Client: Which surface does this minibinder cover? Its target is a helix-turn-helix domain-containing protein from Microbacteriaceae.

Target: MSIINPEHPASTRLLDTAEVADILHISERQVARLRQSGKLKCVRITGAAARHTPAQVEAFIAAHSNDA

Starting binder: GPNGPYSDETKERLASIAARRAKEEVRGASSIVEKYRIAMRITKEVLRENGYGDSPFYHEDIVEDLAEDVAARVLARLAAEKAAQ

Predicted structure:
Amino acid sequence: MSIINPEHPASTRLLDTAEVADILHISERQVARLRQSGKLKCVRITGAAARHTPAQVEAFIAAHSNDA
Amino acid sequence: GPNGPYSDETKERLASIAARRAKEEVRGASSIVEKYRIAMRITKEVLRENGYGDSPFYHEDIVEDLAEDVAARVLARLAAEKAAQ
């Protein structure tokens, strides 16, 4: 169902590229392209691969595909 | 062009077809993530049925961008219909 607990979004672990790809039903390459274009926000951690919060994934959906 | 090789008219036509199929499932979904997943699944089905994705002339990135754009239009259509009720 929802991958995000709306009551406790900050308590959910960070998501890697593969997890976001699975959630959004897109390729990992497309996740990287969305990140590069700025459409999908990420957590910038020095020395680590880009990660995403569940809230950032939901914000992508809301900003780029209106809530139905 | 700035939206890729497909016209807005083409995207809206595909979104009309996909939205009609997705309406009941999307309205039954409890979260925006689930609604998005339904819209993407049905959009990809509609694209495949209409010949998108098996052309030697299309790059995978272009087809996946089309799917995302059409799926976004699907959700926008359904949200607008709900708001008008």
């Amino acid at each position: 169902m929802s991958i995000i607990n709306p009551e406790h979004p900050a308590s959910t672990r960070l998501l890697d590229t593969a997890e976001v790809a699975d959630i959004l039903h897109i390729s990992e390459r497309q996740v990287a392209r969305l990140r590069q274009s700025g459409k999908l926000k990420c957590v910038r951690i020095t020395g680590a691969a880009a990660r995403h919060t569940p809230a950032q994934v939901e914000a992508f959906i809301a900003a780029h595909s209106n809530d139905a | 062009g700035p939206n890729g090789p497909y016209s807005d008219e083409t995207k809206e036509r595909l979104a009309s077809i996909a939205a009609r199929r997705a309406k009941e499932e999307v309205r039954g979904a409890s979260s925006i993530v689930e609604k998005y997943r339904i819209a993407m699944r049905i959009t990809k089905e509609v694209l495949r049925e209409n010949g998108y994705g098996d052309s030697p002339f299309y790059h995978e990135d272009i087809v996946e961008d089309l799917a995302e754009d059409v799926a976004a239009r699907v959700l926008a259509r359904l949200a607008a219909e709900k708001a008008a009720q």

Consultant: The binder's second and third helices cover a mostly helical surface. It includes the target's hydrophobic Ile23, Leu24, Leu34, Phe60 and Ile61, a loop bearing His25 and Ile26, and the positively charged Arg29 and Arg33. All structures and binding effects here are computed predictions, not measurements.

Client: How would you categorise the first step, binder Glu64 to Met: affinity-enhancing, affinity-reducing or neutral?

Consultant: Strongly affinity-reducing, by prediction. Glu64, on the third helix, lies against the target's Ile26, Ser27 and Gln30 and hydrogen-bonds to Ser27, including its backbone. With Met, no reliable complex emerges. Presumably a flexible, nonpolar chain offers too little in exchange for those bonds.

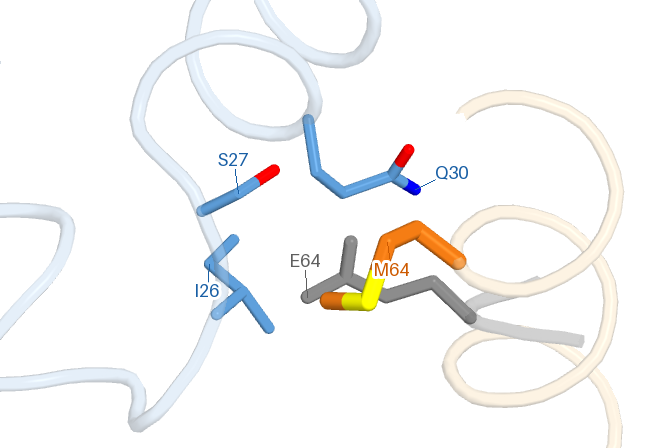
Binder Glu64 to Met, with the old side chain gray, the new one orange, and target Ile26, Ser27 and Gln30 blue. Here and below, any dashes link polar atoms that lie close in one sampled model; the description keeps to bonds found in a majority of the models.

Client: If binder Tyr36 to Met were the only difference from the parent sequence, would binding remain the same?

Consultant: No, it is predicted to fall sharply. This second-helix tyrosine rests on the target's Leu24, Phe60 and Ile61, whereas the variant cannot be placed with confidence. That hydrophobic patch may need a broad ring.

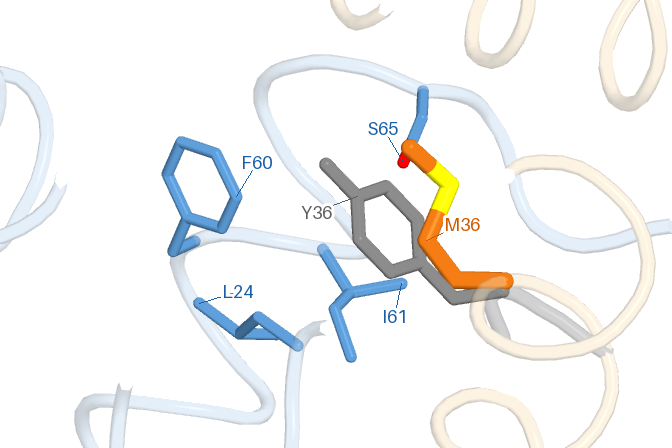
Binder Tyr36 to Met, overlaid on the parent's pose, with target Leu24, Phe60, Ile61 and Ser65.

Client: After its Ser31 to Glu mutation, how well does the binder bind?

Consultant: Less well than before, the predictions suggest. Ser31 sits in a loop without lasting target contact, yet Glu leaves the binding arrangement uncertain. The contacts do not explain why.

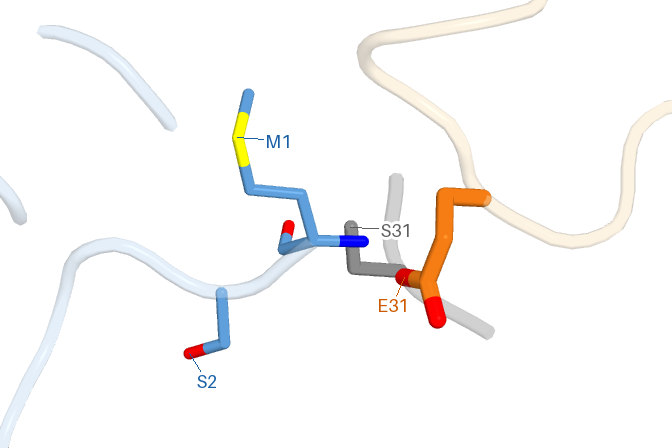
Binder Ser31 to Glu, with target Met1 and Ser2.

Client: Does binder Arg37 to Lys represent an improvement?

Consultant: No, a large predicted regression. From the second helix, Arg37 hydrogen-bonds to the target's His25 and the backbone of Asp22 and Ile23. Lys keeps the charge but yields no dependable complex, suggesting that arginine's reach and branched hydrogen-bonding tip matter.

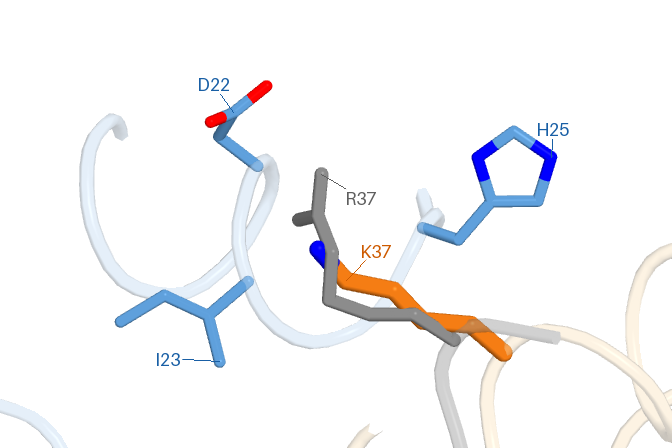
Binder Arg37 to Lys, with target Asp22, Ile23 and His25.

Client: Tell me plainly whether binder Glu68 to Asn helps or harms.

Consultant: It harms predicted binding badly. Glu68, on the third helix, hydrogen-bonds to target Gln30 and leans on Leu34. With Asn, the binder has no clear placement, perhaps because a shorter, neutral side chain cannot sustain those interactions.

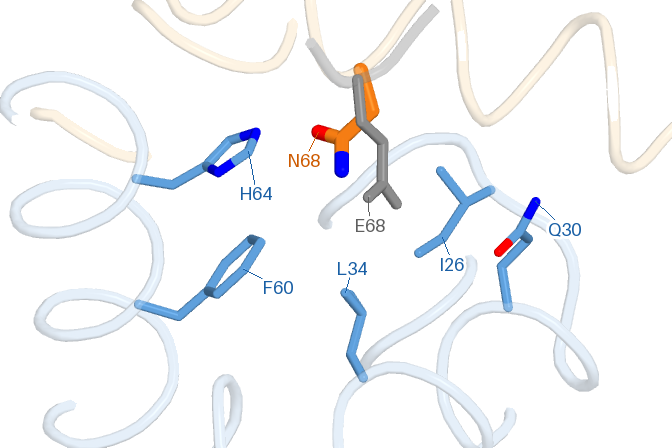
Binder Glu68 to Asn, with target Ile26, Gln30, Leu34, Phe60 and His64.

Client: Which category fits binder Ala76 to Leu?

Consultant: Affinity-reducing, by a wide computed margin. This third-helix alanine only grazes the target's Ser65 and Asn66, and Leu leaves the complex in doubt. Crowding is possible, though such light contacts cannot establish it.

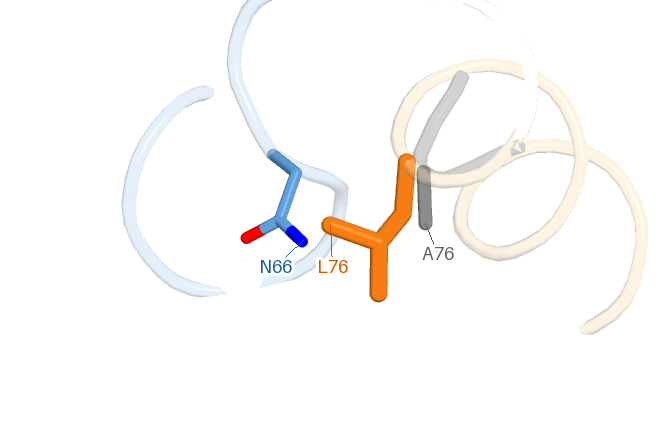
Binder Ala76 to Leu, overlaid on the parent's pose, with target Asn66.

Client: With binder Glu64 to Phe as the only mutation, would binding stay the same?

Consultant: No, it is predicted to increase, so Phe64 enters the parent sequence. The hydrogen bonds to target Ser27 go, but the ring keeps contact with Ile26 and Gln30 and reaches Arg33 and Leu34. A rigid, flat ring plausibly covers their nonpolar parts in a way Met could not.

Elsewhere, binder Tyr36 and Ala72 now touch target His64, and binder Glu68 hydrogen-bonds to it. Binder Tyr36 leaves target Ile61, while binder Arg37 loses its backbone bond to target Asp22 and its packing against Ile23.

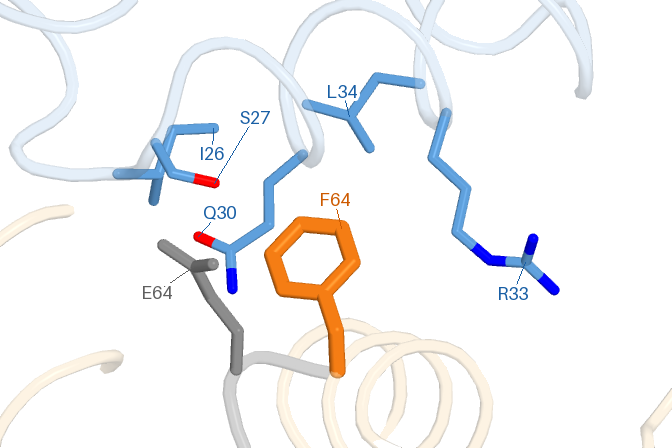
Binder Glu64 to Phe, with target Ile26, Ser27, Gln30, Arg33 and Leu34.

Client: How well does the binder bind after its Val33 to Thr mutation?

Consultant: Probably about as well as before, by prediction. Val33, on the second helix, touches the target's Ile3 and Ile61; the similarly shaped Thr keeps only Ile61. The Ile3 contact seems dispensable, but with nothing gained, Val stays.

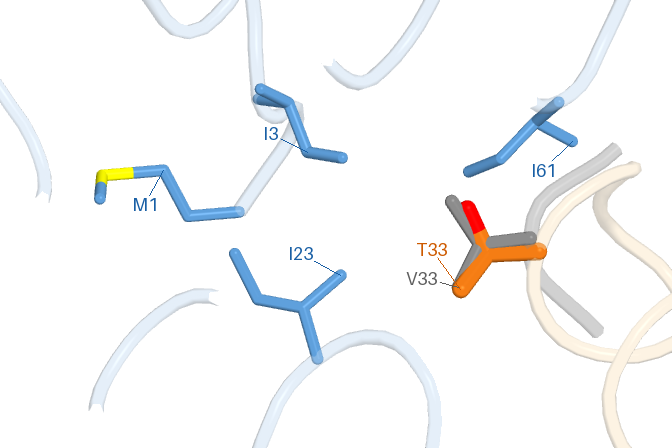
Binder Val33 to Thr, with target Met1, Ile3, Ile23 and Ile61.

Client: Is binder Ile32 to Ser an improvement?

Consultant: Yes, a predicted improvement, and Ser32 joins Phe64 in the parent sequence. At the start of the second helix, Ile32 rests against target Ile61, which Ser merely brushes. Farther away, binder Asp69 gains a salt bridge to target Lys39. The smaller side chain may let the binder settle differently, since the local contact alone does not explain the gain.

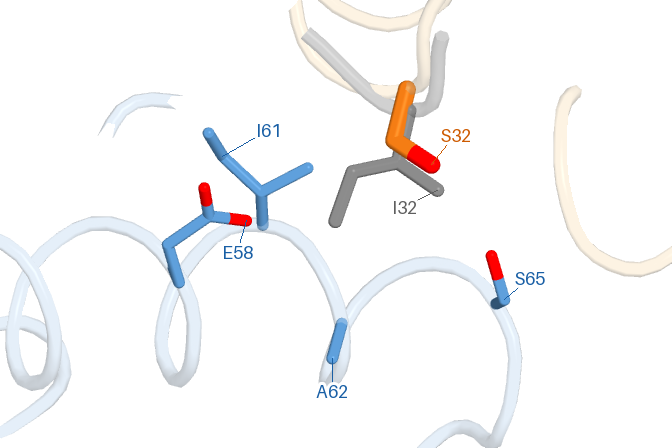
Binder Ile32 to Ser, with target Glu58, Ile61, Ala62 and Ser65.

Client: Does binder Glu68 to Ile help or harm?

Consultant: It greatly harms modelled binding. In the current parent sequence, Glu68 touches the target's Leu34 and Phe60, forms a salt bridge with Lys39 and hydrogen-bonds to His64. Ile retains only Leu34. Binder Tyr36 also loses target His64, although binder Leu75 gains target Ser65. The likely cost is the polar bonding, which a hydrocarbon cannot supply.

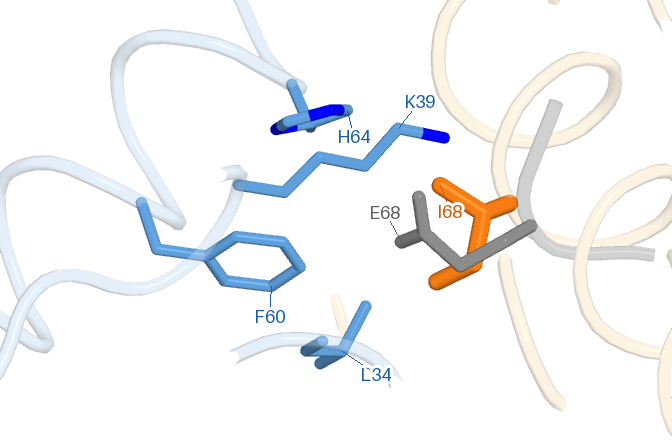
Binder Glu68 to Ile, with target Leu34, Lys39, Phe60 and His64.

Client: How would you classify binder Asp65 to Ser?

Consultant: As strongly affinity-reducing in the predictions. Asp65, on the third helix, makes a salt bridge with target Arg33, while Ser holds no consistent contact. That charge pairing appears important.

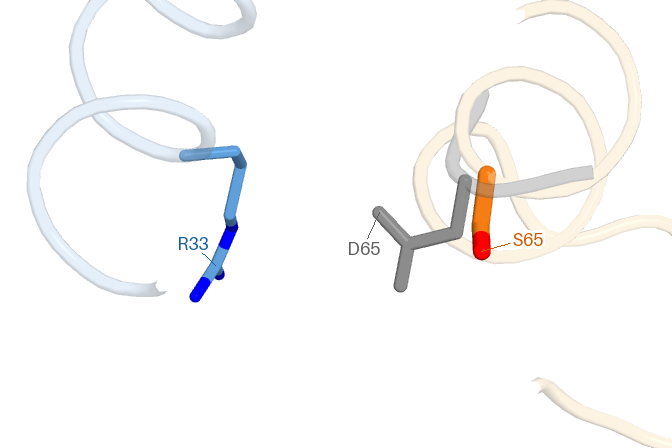
Binder Asp65 to Ser, with target Arg33.

Client: If binder Met40 to Arg were the only change to the parent sequence, would binding hold steady?

Consultant: No, it is expected to drop steeply. Met40, on the second helix, has no stable target contact. Arg skims the target's Ile26 and Gln30, while binder Glu68 loses target Lys39 and Phe60. The new positive charge may draw that glutamate away from its partners.

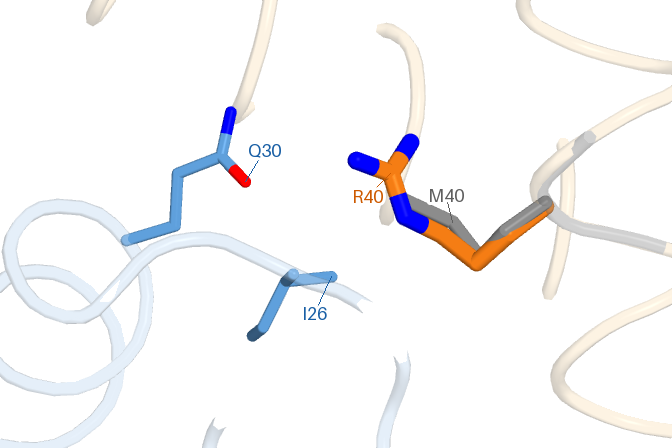
Binder Met40 to Arg, with target Ile26 and Gln30.

Client: After its Ala72 to Leu mutation, how does the binder fare?

Consultant: It is predicted to bind much less well. Both side chains meet target His64 from the third helix, and binder Leu75 even gains contact with target Ser65. The contacts give no clear cause, though extra bulk might disturb a close fit.

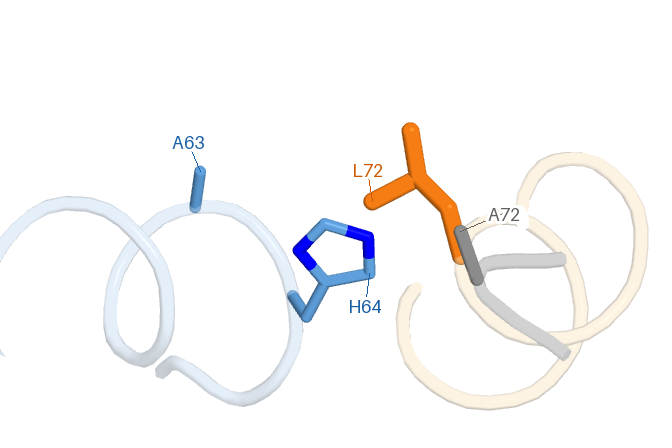
Binder Ala72 to Leu, with target Ala63 and His64.

Client: Does binder Glu68 to Leu improve binding?

Consultant: No, it is a major computed regression. Leu touches target His64 without the hydrogen bond and gives up Leu34, Phe60 and Lys39. Binder Tyr36, Phe64 and Asp69 lose target His64, Arg33 and Lys39, respectively. New packing of binder Arg37 on target Ile23, and binder Leu75 on target Ser65, apparently cannot compensate. Glutamate's polar bonds may help align the wider interface.

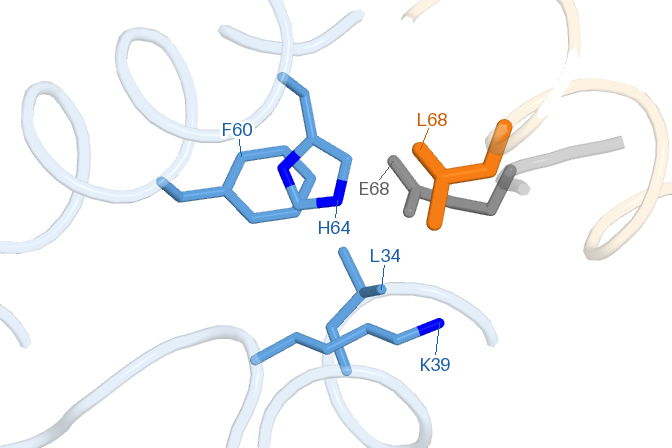
Binder Glu68 to Leu, with target Leu34, Lys39, Phe60 and His64.

Client: Plainly, is binder Ala79 to Lys helpful or harmful?

Consultant: Harmful to predicted binding. Ala79, late in the third helix, makes no persistent target contact, and Lys scarcely reaches target Asn66. It gains no salt bridge, but the reason for the decline is unclear.

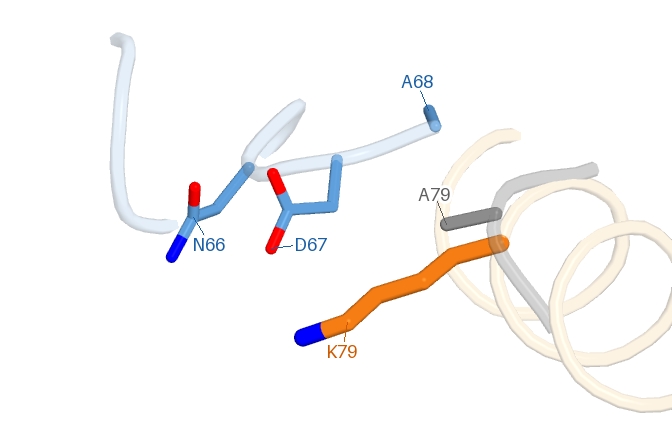
Binder Ala79 to Lys, with target Asn66, Asp67 and Ala68.

Client: Categorise the step from binder Phe64 to Leu.

Consultant: Heavily affinity-reducing, as modelled. Phe spans the target's Ile26, Gln30, Arg33 and Leu34, whereas Leu gives no trustworthy arrangement. As with Met, being hydrophobic seems insufficient without the ring's breadth.

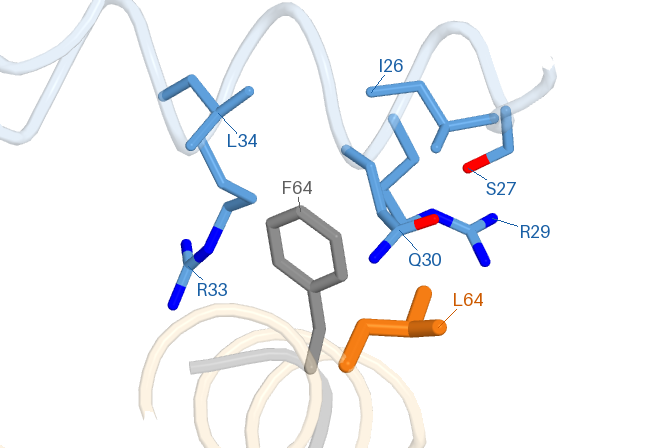
Binder Phe64 to Leu, with target Ile26, Ser27, Arg29, Gln30, Arg33 and Leu34.

Client: Would binding be unchanged with just binder Phe64 to Asp?

Consultant: No, a large decrease is predicted. The ring is gone, and the binder finds no convincing position. Although Glu was workable here in the starting design, Asp may be too short to recover its hydrogen bonds to target Ser27.

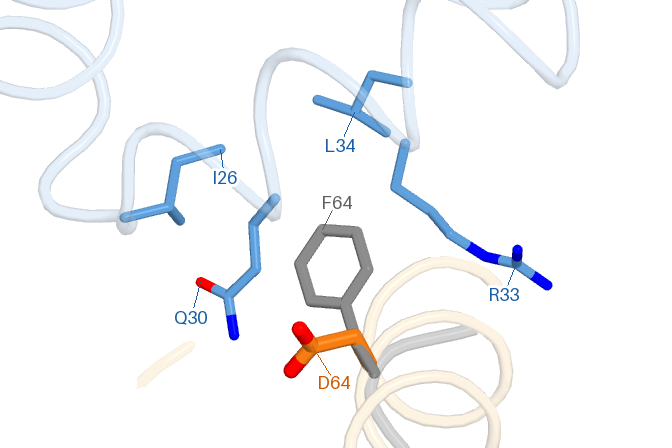
Binder Phe64 to Asp, overlaid on the parent's pose, with target Ile26, Gln30, Arg33 and Leu34.

Client: Is binder Glu68 to Phe an improvement on the parent sequence?

Consultant: No, a severe predicted regression. Phe cannot reproduce glutamate's polar bonds to the target's Lys39 and His64, and the complex becomes uncertain. Taken with Asn, Ile and Leu, this suggests the position favors a carboxylate.

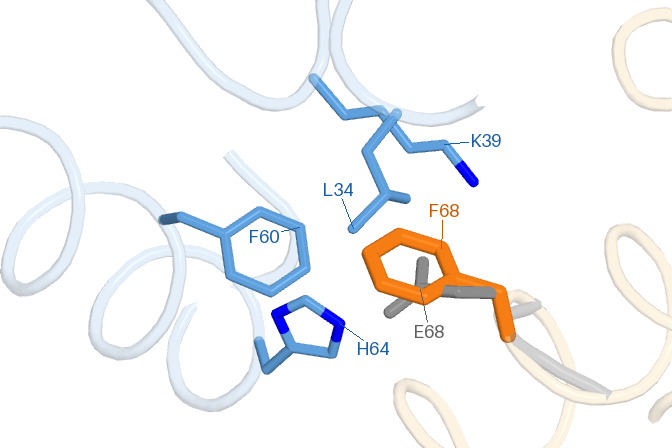
Binder Glu68 to Phe, overlaid on the parent's pose, with target Leu34, Lys39, Phe60 and His64.

Client: Which design is best overall?

Consultant: The one carrying Glu64 to Phe and Ile32 to Ser. It is predicted to bind far better than the starting design, with a confidently modelled interface.

Its sequence: GPNGPYSDETKERLASIAARRAKEEVRGASSSVEKYRIAMRITKEVLRENGYGDSPFYHEDIVFDLAEDVAARVLARLAAEKAAQ

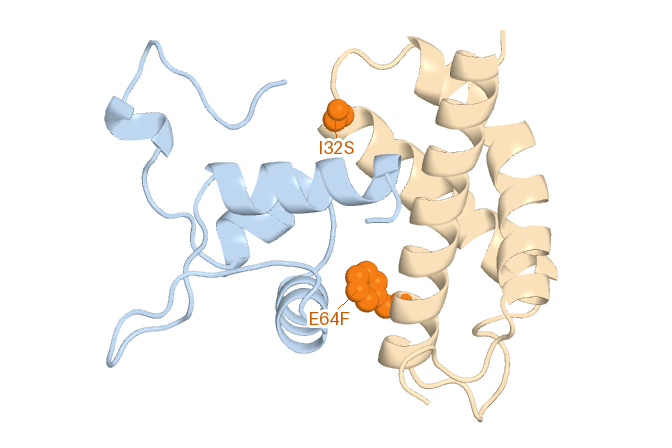
The whole final complex, with the target pale blue, the binder pale orange, and binder Ser32 and Phe64 as orange spheres.

Client: So what does this target want from a binder?

Consultant: The predictions favor aromatic anchors: binder Tyr36 against the target's Leu24, Phe60 and His64, and binder Phe64 across its Ile26, Gln30, Arg33 and Leu34. Around them, they favor acidic side chains facing the target's positive charges. Binder Glu60, Asp61 and Asp65 engage the target's Arg29 and Arg33 patch, while binder Glu68 and Asp69 pair with target Lys39. Arginine is preferred at binder position 37, where it hydrogen-bonds to the backbone of target Ile23.

Small residues are favored at the binder's edges, with Ser at 32 and Ala at 72, 76 and 79, while 33 accepts Val or Thr. The predictions argue against trading either ring for an aliphatic chain, removing the acid at binder position 65 or 68, putting Arg at 40, or enlarging those alanines to reach more of the target.